Interface mutations in a nanobody designed against a Spirochaetales ATPase P

Target sequence: MVVSYSEGRIRLRFRELRNPLAAAAAEARIRAVQGVTKVAVKVLTGSILIEFDPEVLPLKKLIELGKKELGVLGLSIDIPGLPQD

Starting nanobody (VHH) sequence: QVQLQESGGGLVQAGGSLRLSCAASGRTSSIKLMGWFRQAPGKEREFVAAVDLRVGNTYYADSVKGRFTISRDNAKNTVFLQMNSLKPEDTAVYYCAGLEIVRNPDGPTFTNYWGKGTQVTVSS

Structure prediction before any mutation:
Amino acid sequence: MVVSYSEGRIRLRFRELRNPLAAAAAEARIRAVQGVTKVAVKVLTGSILIEFDPEVLPLKKLIELGKKELGVLGLSIDIPGLPQD
Amino acid sequence: QVQLQESGGGLVQAGGSLRLSCAASGRTSSIKLMGWFRQAPGKEREFVAAVDLRVGNTYYADSVKGRFTISRDNAKNTVFLQMNSLKPEDTAVYYCAGLEIVRNPDGPTFTNYWGKGTQVTVSS
């Protein structure tokens, strides 16, 4: 679920990220994506904040790579369409 | 359903090494990740390291990269934390953690398991 979005910044919420190990692994995998500048997970709410450079990593690409990286952990995510700029 | 048992904690001089072990017992077939967290007095519990039991991918907190190595045994029921170049700031209770993922018709269920913790004390 998308909680908030602005240029270069998106916050998502997943029930599965309310698990400390899953959160730590997800954070590490997303942080390694080129163009991502900050990742923070709030385990209590299951939210992940991602800041990124849109010039390096367009939002659509971030969503594609994020699904791939989290899928490796067994986190199946569907992200509804995001508004364009 | 799953029990985690840590061992290997103790007192060590700065610059020294310790190896922690965590054995999982019970219904362990659905455990996907195992790892370590630590908690120092007056601080929040923090992530240290984790390993994916099937694939073997490893994950480390920045504060321990290059000094700590997480590994797993052949049976994938025991994980180890090799701690080298220990510093006084590594002093903490170290907790083993496990993540169980069970597939259900409504989607996966994630369950956390925690060990009781083992004390690591690094003297200057």

The site comprised helical target residues (Glu16, Pro20, Leu21, Ala22, Ala24, Ala25, Ala28, Arg29, Val72, Leu73) and loop residues (Asn19, Gly74, Leu75). Numbering ran sequentially along each chain rather than by an antibody scheme. All structures and effects were obtained by computation, not by experiment. Each round mutated the baseline, the best binder design up to that point.

Round 1. N112R, in CDR3, was predicted to weaken binding relative to the baseline. Asn112 had rested against target Asn19 and hydrogen-bonded to it, whereas arginine bonded to the backbone of target Arg18. The longer side chain probably overshot its neutral polar partner. Binder Phe110 also left target Ala22, and the mutation was dropped.

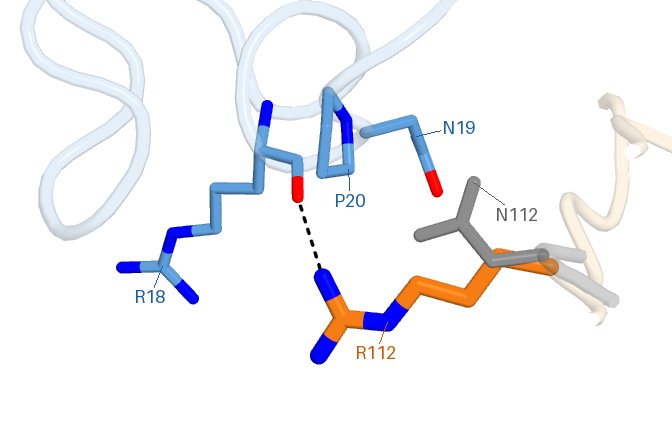
N112R near target Arg18, Asn19 and Pro20, with the old side chain gray, the new one orange and target residues blue. Here and below, any dashes link polar atoms that lie close in one sampled model; the description keeps to bonds found in a majority of the models.

Round 2. With P108N and N112T, both in CDR3, predicted association improved. Pro108 had only grazed target Glu16, while Asn108 made a backbone hydrogen bond with target Arg15. Thr112 kept the bond to target Asn19, suggesting that a short polar side chain suited this position. Neither mutation could be credited alone, and both entered the baseline.

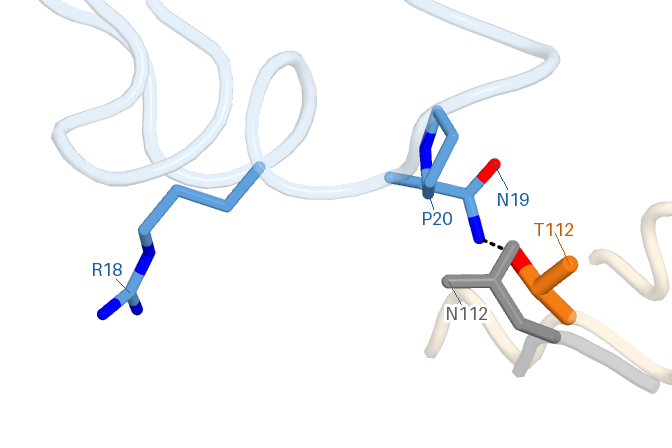
N112T near target Arg18, Asn19 and Pro20.

Round 3. The variant carrying L33A (CDR1) and L99Y (CDR3) was predicted to associate far less readily. Both leucines had lain against target Leu21, with Leu99 also reaching target Asn19 and Ala22. The variant could not be placed reliably and was discarded. Lost nonpolar cover, crowding by tyrosine, or both may have been responsible.

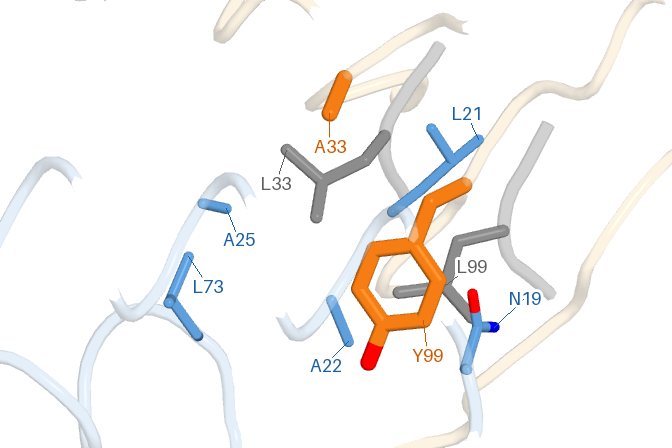
L33A and L99Y near target Asn19, Leu21, Ala22, Ala25 and Leu73.

Round 4. D52Y (CDR2) and F110R (CDR3) rendered the binder less potent in the model. Tyr52 engaged target Val72 and Leu73, where aspartate had merely brushed Val72. However, Arg110 kept only Glu16 of the target residues that phenylalanine had covered, losing Ala22 and Leu75. Binder Tyr59 also lost its hydrogen bond to target Arg29. These losses apparently outweighed the gain, and the baseline stood.

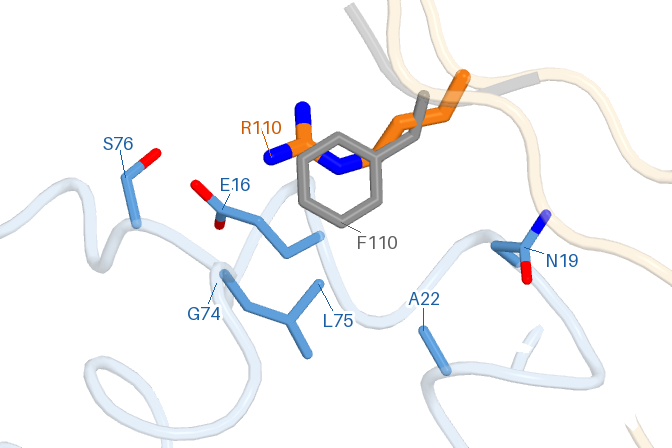
F110R near target Glu16, Asn19, Ala22, Gly74, Leu75 and Ser76.

Round 5. With Y59W (CDR2) and T111I (CDR3), computed association deteriorated sharply. Tyr59 had spanned target Ala25, Ala28, Arg29 and Leu73 and hydrogen-bonded to Arg29. Tryptophan retained only the packing against Ala28 and Arg29. Since residue 111 remained marginal to target Asn19, the loss of tyrosine was the likelier cause. Neither mutation was kept.

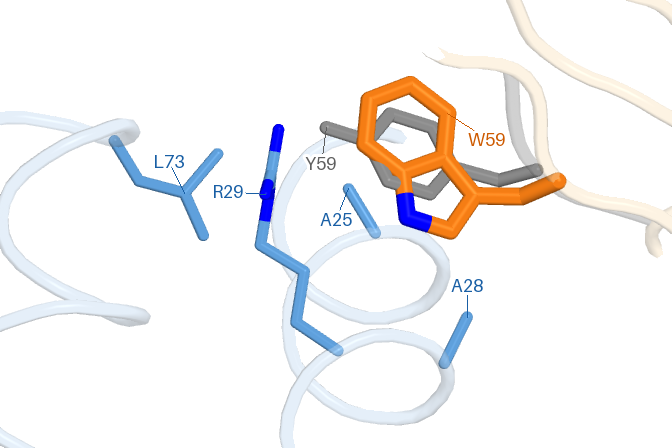
Y59W near target Ala25, Ala28, Arg29 and Leu73.

Round 6. The variant with G35S (CDR1) and Y59S was predicted to associate much less readily, and no dependable binding geometry emerged. Serine was presumably too short to replace the ring of Tyr59 or reach target Arg29, and it added bulk where Gly35 had just approached target Leu21. The pair was discarded.

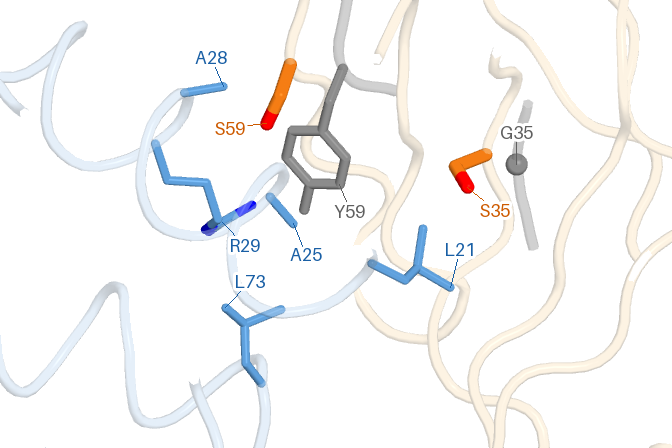
G35S and Y59S near target Leu21, Ala25, Ala28, Arg29 and Leu73.

Round 7. L33E alone greatly reduced predicted potency and was not retained. The contact of Leu33 with target Leu21 gave way to a complex too uncertain to interpret. Burying a carboxylate against a leucine would cost hydration without supplying a polar partner, which plausibly explained the result.

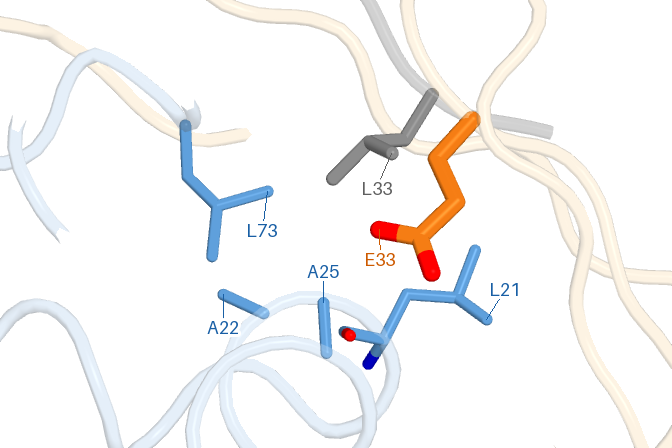
L33E near target Leu21, Ala22, Ala25 and Leu73.

Round 8. With G107I, in CDR3, predicted association held roughly steady. Glycine had skimmed target Arg15, and isoleucine only skimmed target Glu16, so the position appeared peripheral. New contacts of binder Ala97 with target Leu21 and binder Thr112 with target Pro20 brought no clear benefit, and Gly107 remained.

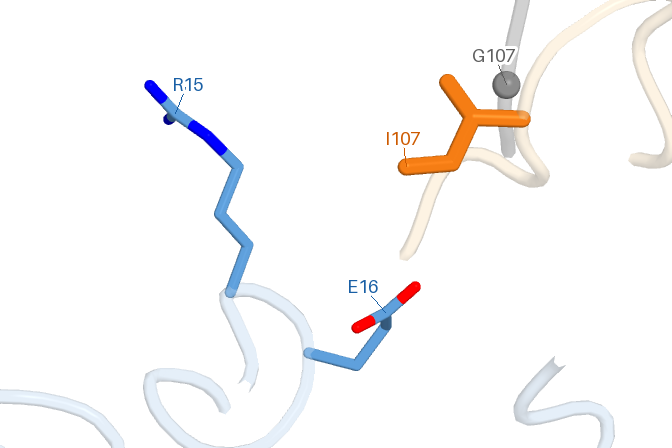
G107I near target Arg15 and Glu16.

Round 9. The Y59L variant was predicted to associate far less readily. Leucine still met target Ala25 and Ala28 but lost Leu73 and all interaction with Arg29. This single mutation suggested that hydrophobicity was insufficient without the reach and hydroxyl of tyrosine. Tyr59 was retained.

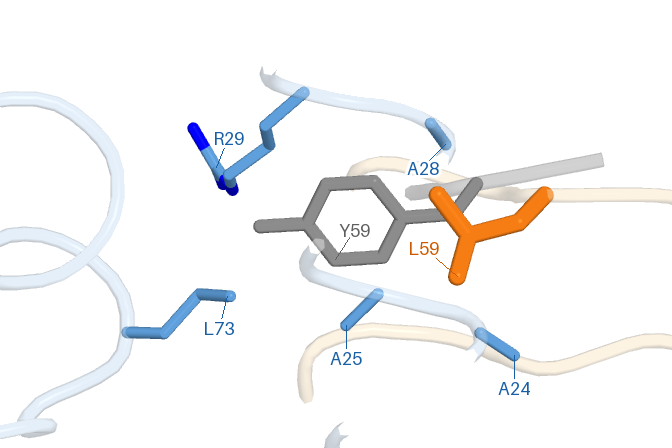
Y59L near target Ala24, Ala25, Ala28, Arg29 and Leu73.

Round 10. G35L and Y59D made the binder much less potent in the model and left its placement unresolved. Aspartate might in principle have paired with target Arg29, but it offered no ring to cover the nearby alanines. Leu35 may also have crowded target Leu21. Both mutations were dropped.

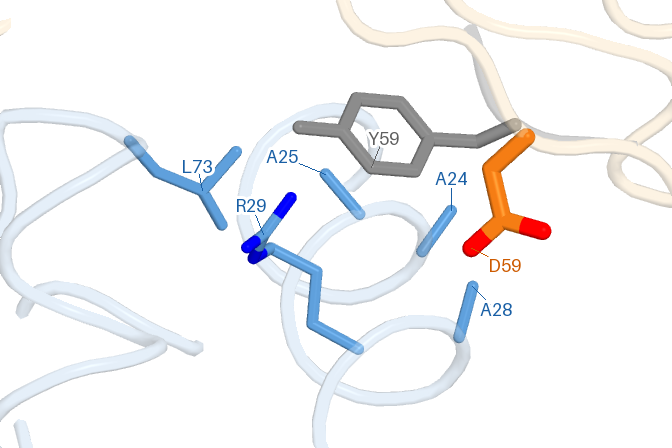
Y59D, laid onto the earlier design's pose, near target Ala24, Ala25, Ala28, Arg29 and Leu73.

Round 11. With M34A (CDR1) and Y59L, predicted association deteriorated markedly. Residue 34 stayed at the fringe of target Leu21, and Leu59 again reached only target Ala25 and Ala28. Given round 9, Y59L could account for the result, and the baseline was unchanged.

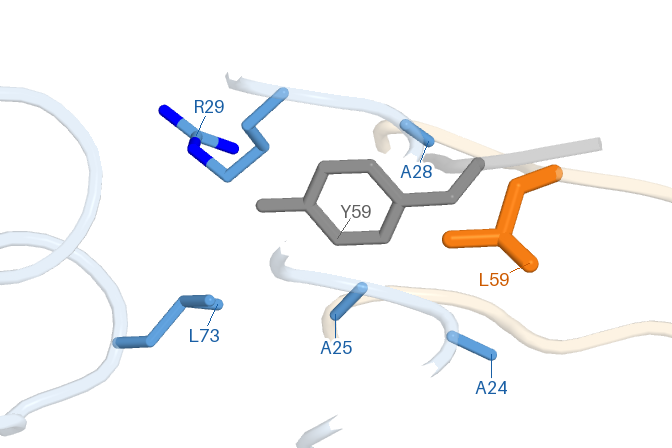
Y59L near target Ala24, Ala25, Ala28, Arg29 and Leu73.

Round 12. The variant with F110N and T111L was predicted to associate less readily. Asn110 bonded to the backbone of target Glu16 and touched target Asn19, but abandoned Ala22 and Leu75. Residue 111 stayed peripheral. Even with new contacts from binder Lys32 to target Val72 and Leu73, the polar bond apparently did not replace the ring, and the pair was set aside.

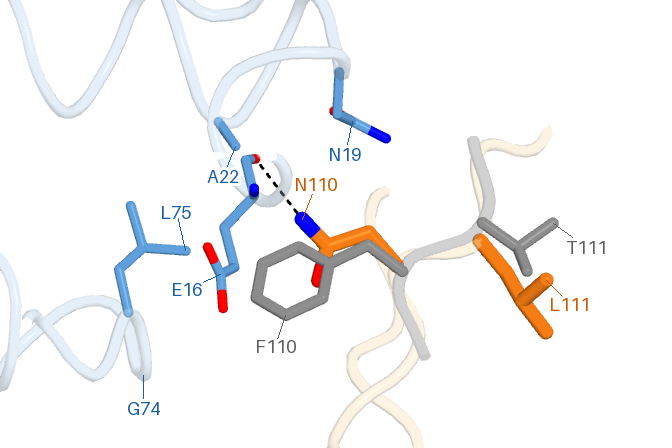
F110N and T111L near target Glu16, Asn19, Ala22, Gly74 and Leu75.

Round 13. I101V and F110I, both in CDR3, lowered predicted potency and were not kept. Val101, like isoleucine before it, made only glancing contact around target Leu73. Ile110 met target Glu16 and Asn19 but not Ala22 or Leu75, suggesting that a shorter, branched hydrophobe could not span the same surface as phenylalanine.

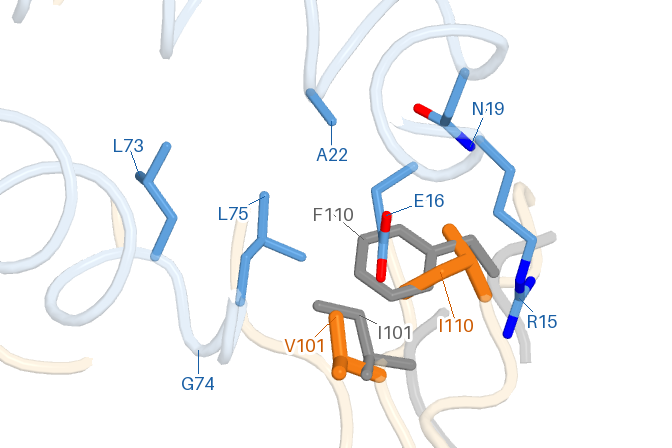
I101V and F110I near target Arg15, Glu16, Asn19, Ala22, Leu73, Gly74 and Leu75.

Round 14. With L99V and G107S, computed association deteriorated. Valine kept target Asn19 and Leu21 but fell short of Ala22, and Ser107 had no persistent partner. Binder Leu33 and Phe47 gained contacts while binder Tyr59 lost target Ala28 and its bond to Arg29, consistent with a less favorable seating of the binder. The baseline stood.

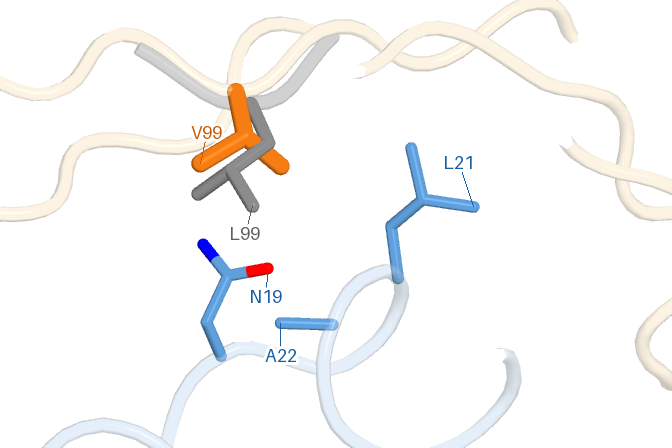
L99V near target Asn19, Leu21 and Ala22.

Round 15. The N57D variant, altered in CDR2, was predicted to associate more readily. Asparagine had been only loosely adjacent to target Arg29 and Val72, whereas the similarly sized aspartate formed a salt bridge with Arg29. Charge complementarity probably drove the gain. Binder Lys32 also bonded to the backbone of target Val72, and binder Ala97 regained target Leu21. N57D joined the baseline.

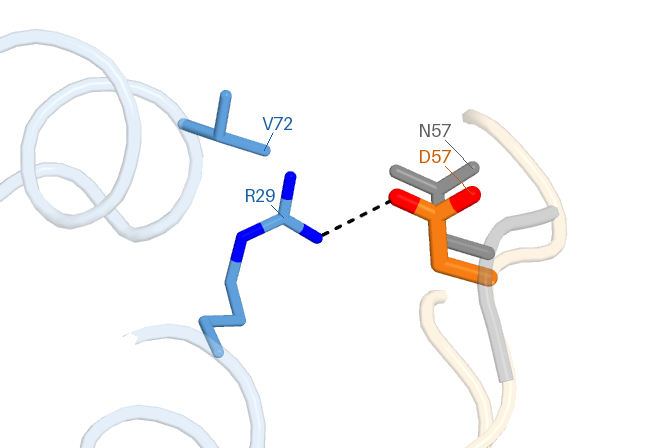
N57D near target Arg29 and Val72.

Round 16. V55I (CDR2) and G98L (CDR3) rendered the binder more potent in the model. Ile55 lightly touched target Val72, where valine had lacked a stable contact, and residue 98 remained marginal to target Leu21. These contacts did not explain the gain. Both mutations were carried forward.

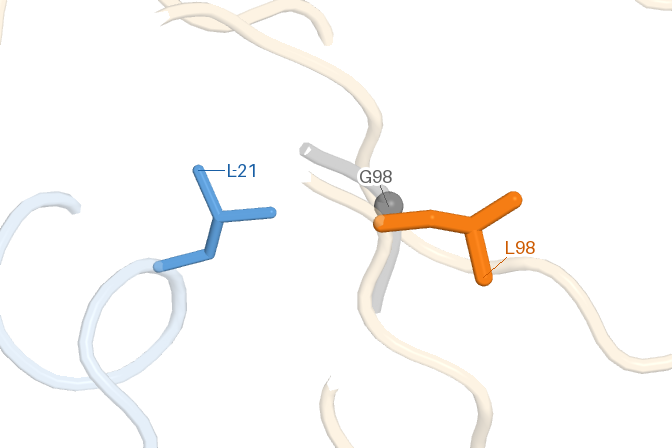
G98L near target Leu21.

Round 17. With D52L and D106G (CDR3), predicted association declined. Leu52 settled against target Leu73, and residue 106 stayed clear of the target. Binder Lys32 lost both Leu73 and its bond to the Val72 backbone, and binder Ala97 left target Leu21. The new hydrophobic contact may have displaced more useful ones. Neither mutation was adopted.

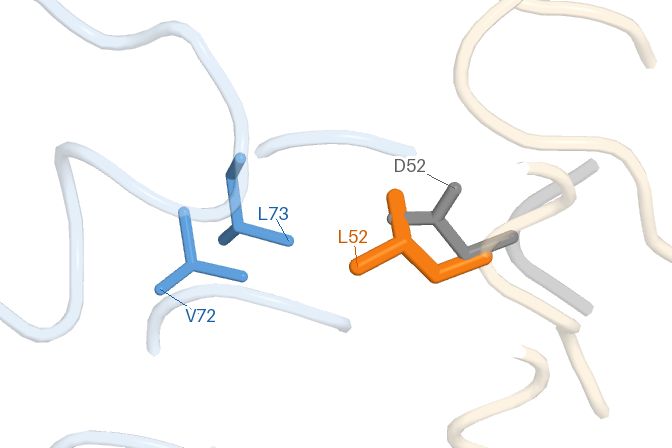
D52L near target Val72 and Leu73.

Round 18. The F110R variant was predicted to associate far less readily and was dropped. Phe110 had covered target Glu16, Ala22, Gly74 and Leu75, while arginine kept only Glu16 and Leu75 and formed no salt bridge. Tested alone, this mutation supported the inference that the patch favored a broad nonpolar ring over a flexible cation.

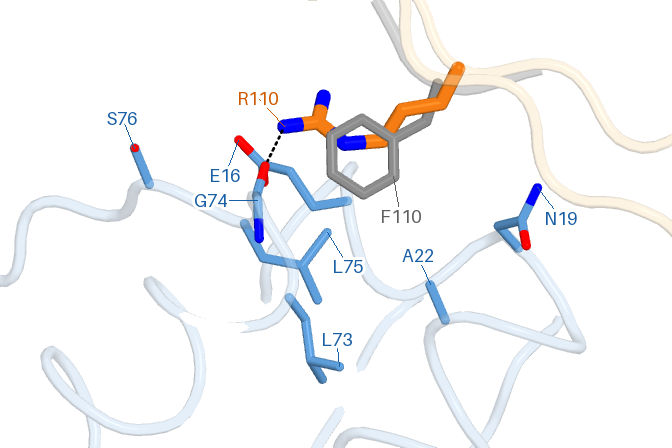
F110R near target Glu16, Asn19, Ala22, Leu73, Gly74, Leu75 and Ser76.

The best design arose in round 16 and carried V55I, N57D, G98L, P108N and N112T. It was predicted to bind far better than the starting nanobody, with a confidently modelled interface.

Final sequence: QVQLQESGGGLVQAGGSLRLSCAASGRTSSIKLMGWFRQAPGKEREFVAAVDLRIGDTYYADSVKGRFTISRDNAKNTVFLQMNSLKPEDTAVYYCALLEIVRNPDGNTFTTYWGKGTQVTVSS

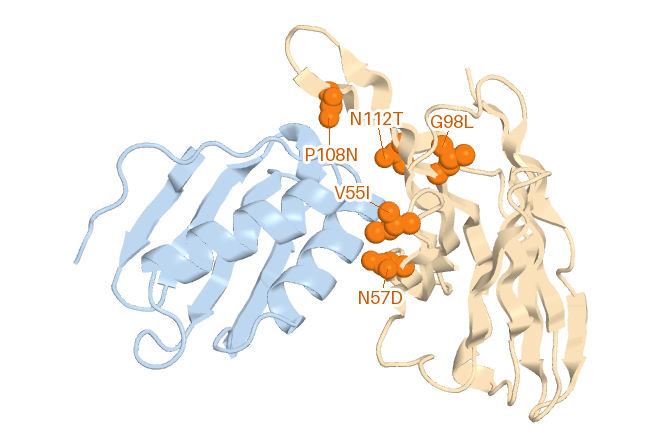
The whole final complex, with the target pale blue, the binder pale orange and side chains that differ from the start as orange spheres.

Overall, the predictions favored nonpolar cover of target Pro20, Leu21 and the neighboring alanines, supplied by binder Leu33, Ala97 and Leu99 and framework residues Phe37, Phe47 and Trp114. They also favored aromatic side chains on either side: Tyr59 lying along the helix and hydrogen-bonding to target Arg29, and Phe110 spanning target Glu16, Ala22, Gly74 and Leu75. An acidic residue at binder position 57 complemented target Arg29, and a short polar residue at 112 suited target Asn19. Binder Lys32 and Asn108 bonded to the backbones of target Val72 and Gly74, respectively, while Ile55 and Leu98 were supported only as a pair.

The predictions argued against a negative charge at binder position 33, arginine at 110 or 112, and every tested replacement of Tyr59 or Phe110. Resizing Leu99, enlarging Gly35 and placing a hydrophobe at 52 were also disfavored, although each was tested only alongside another mutation.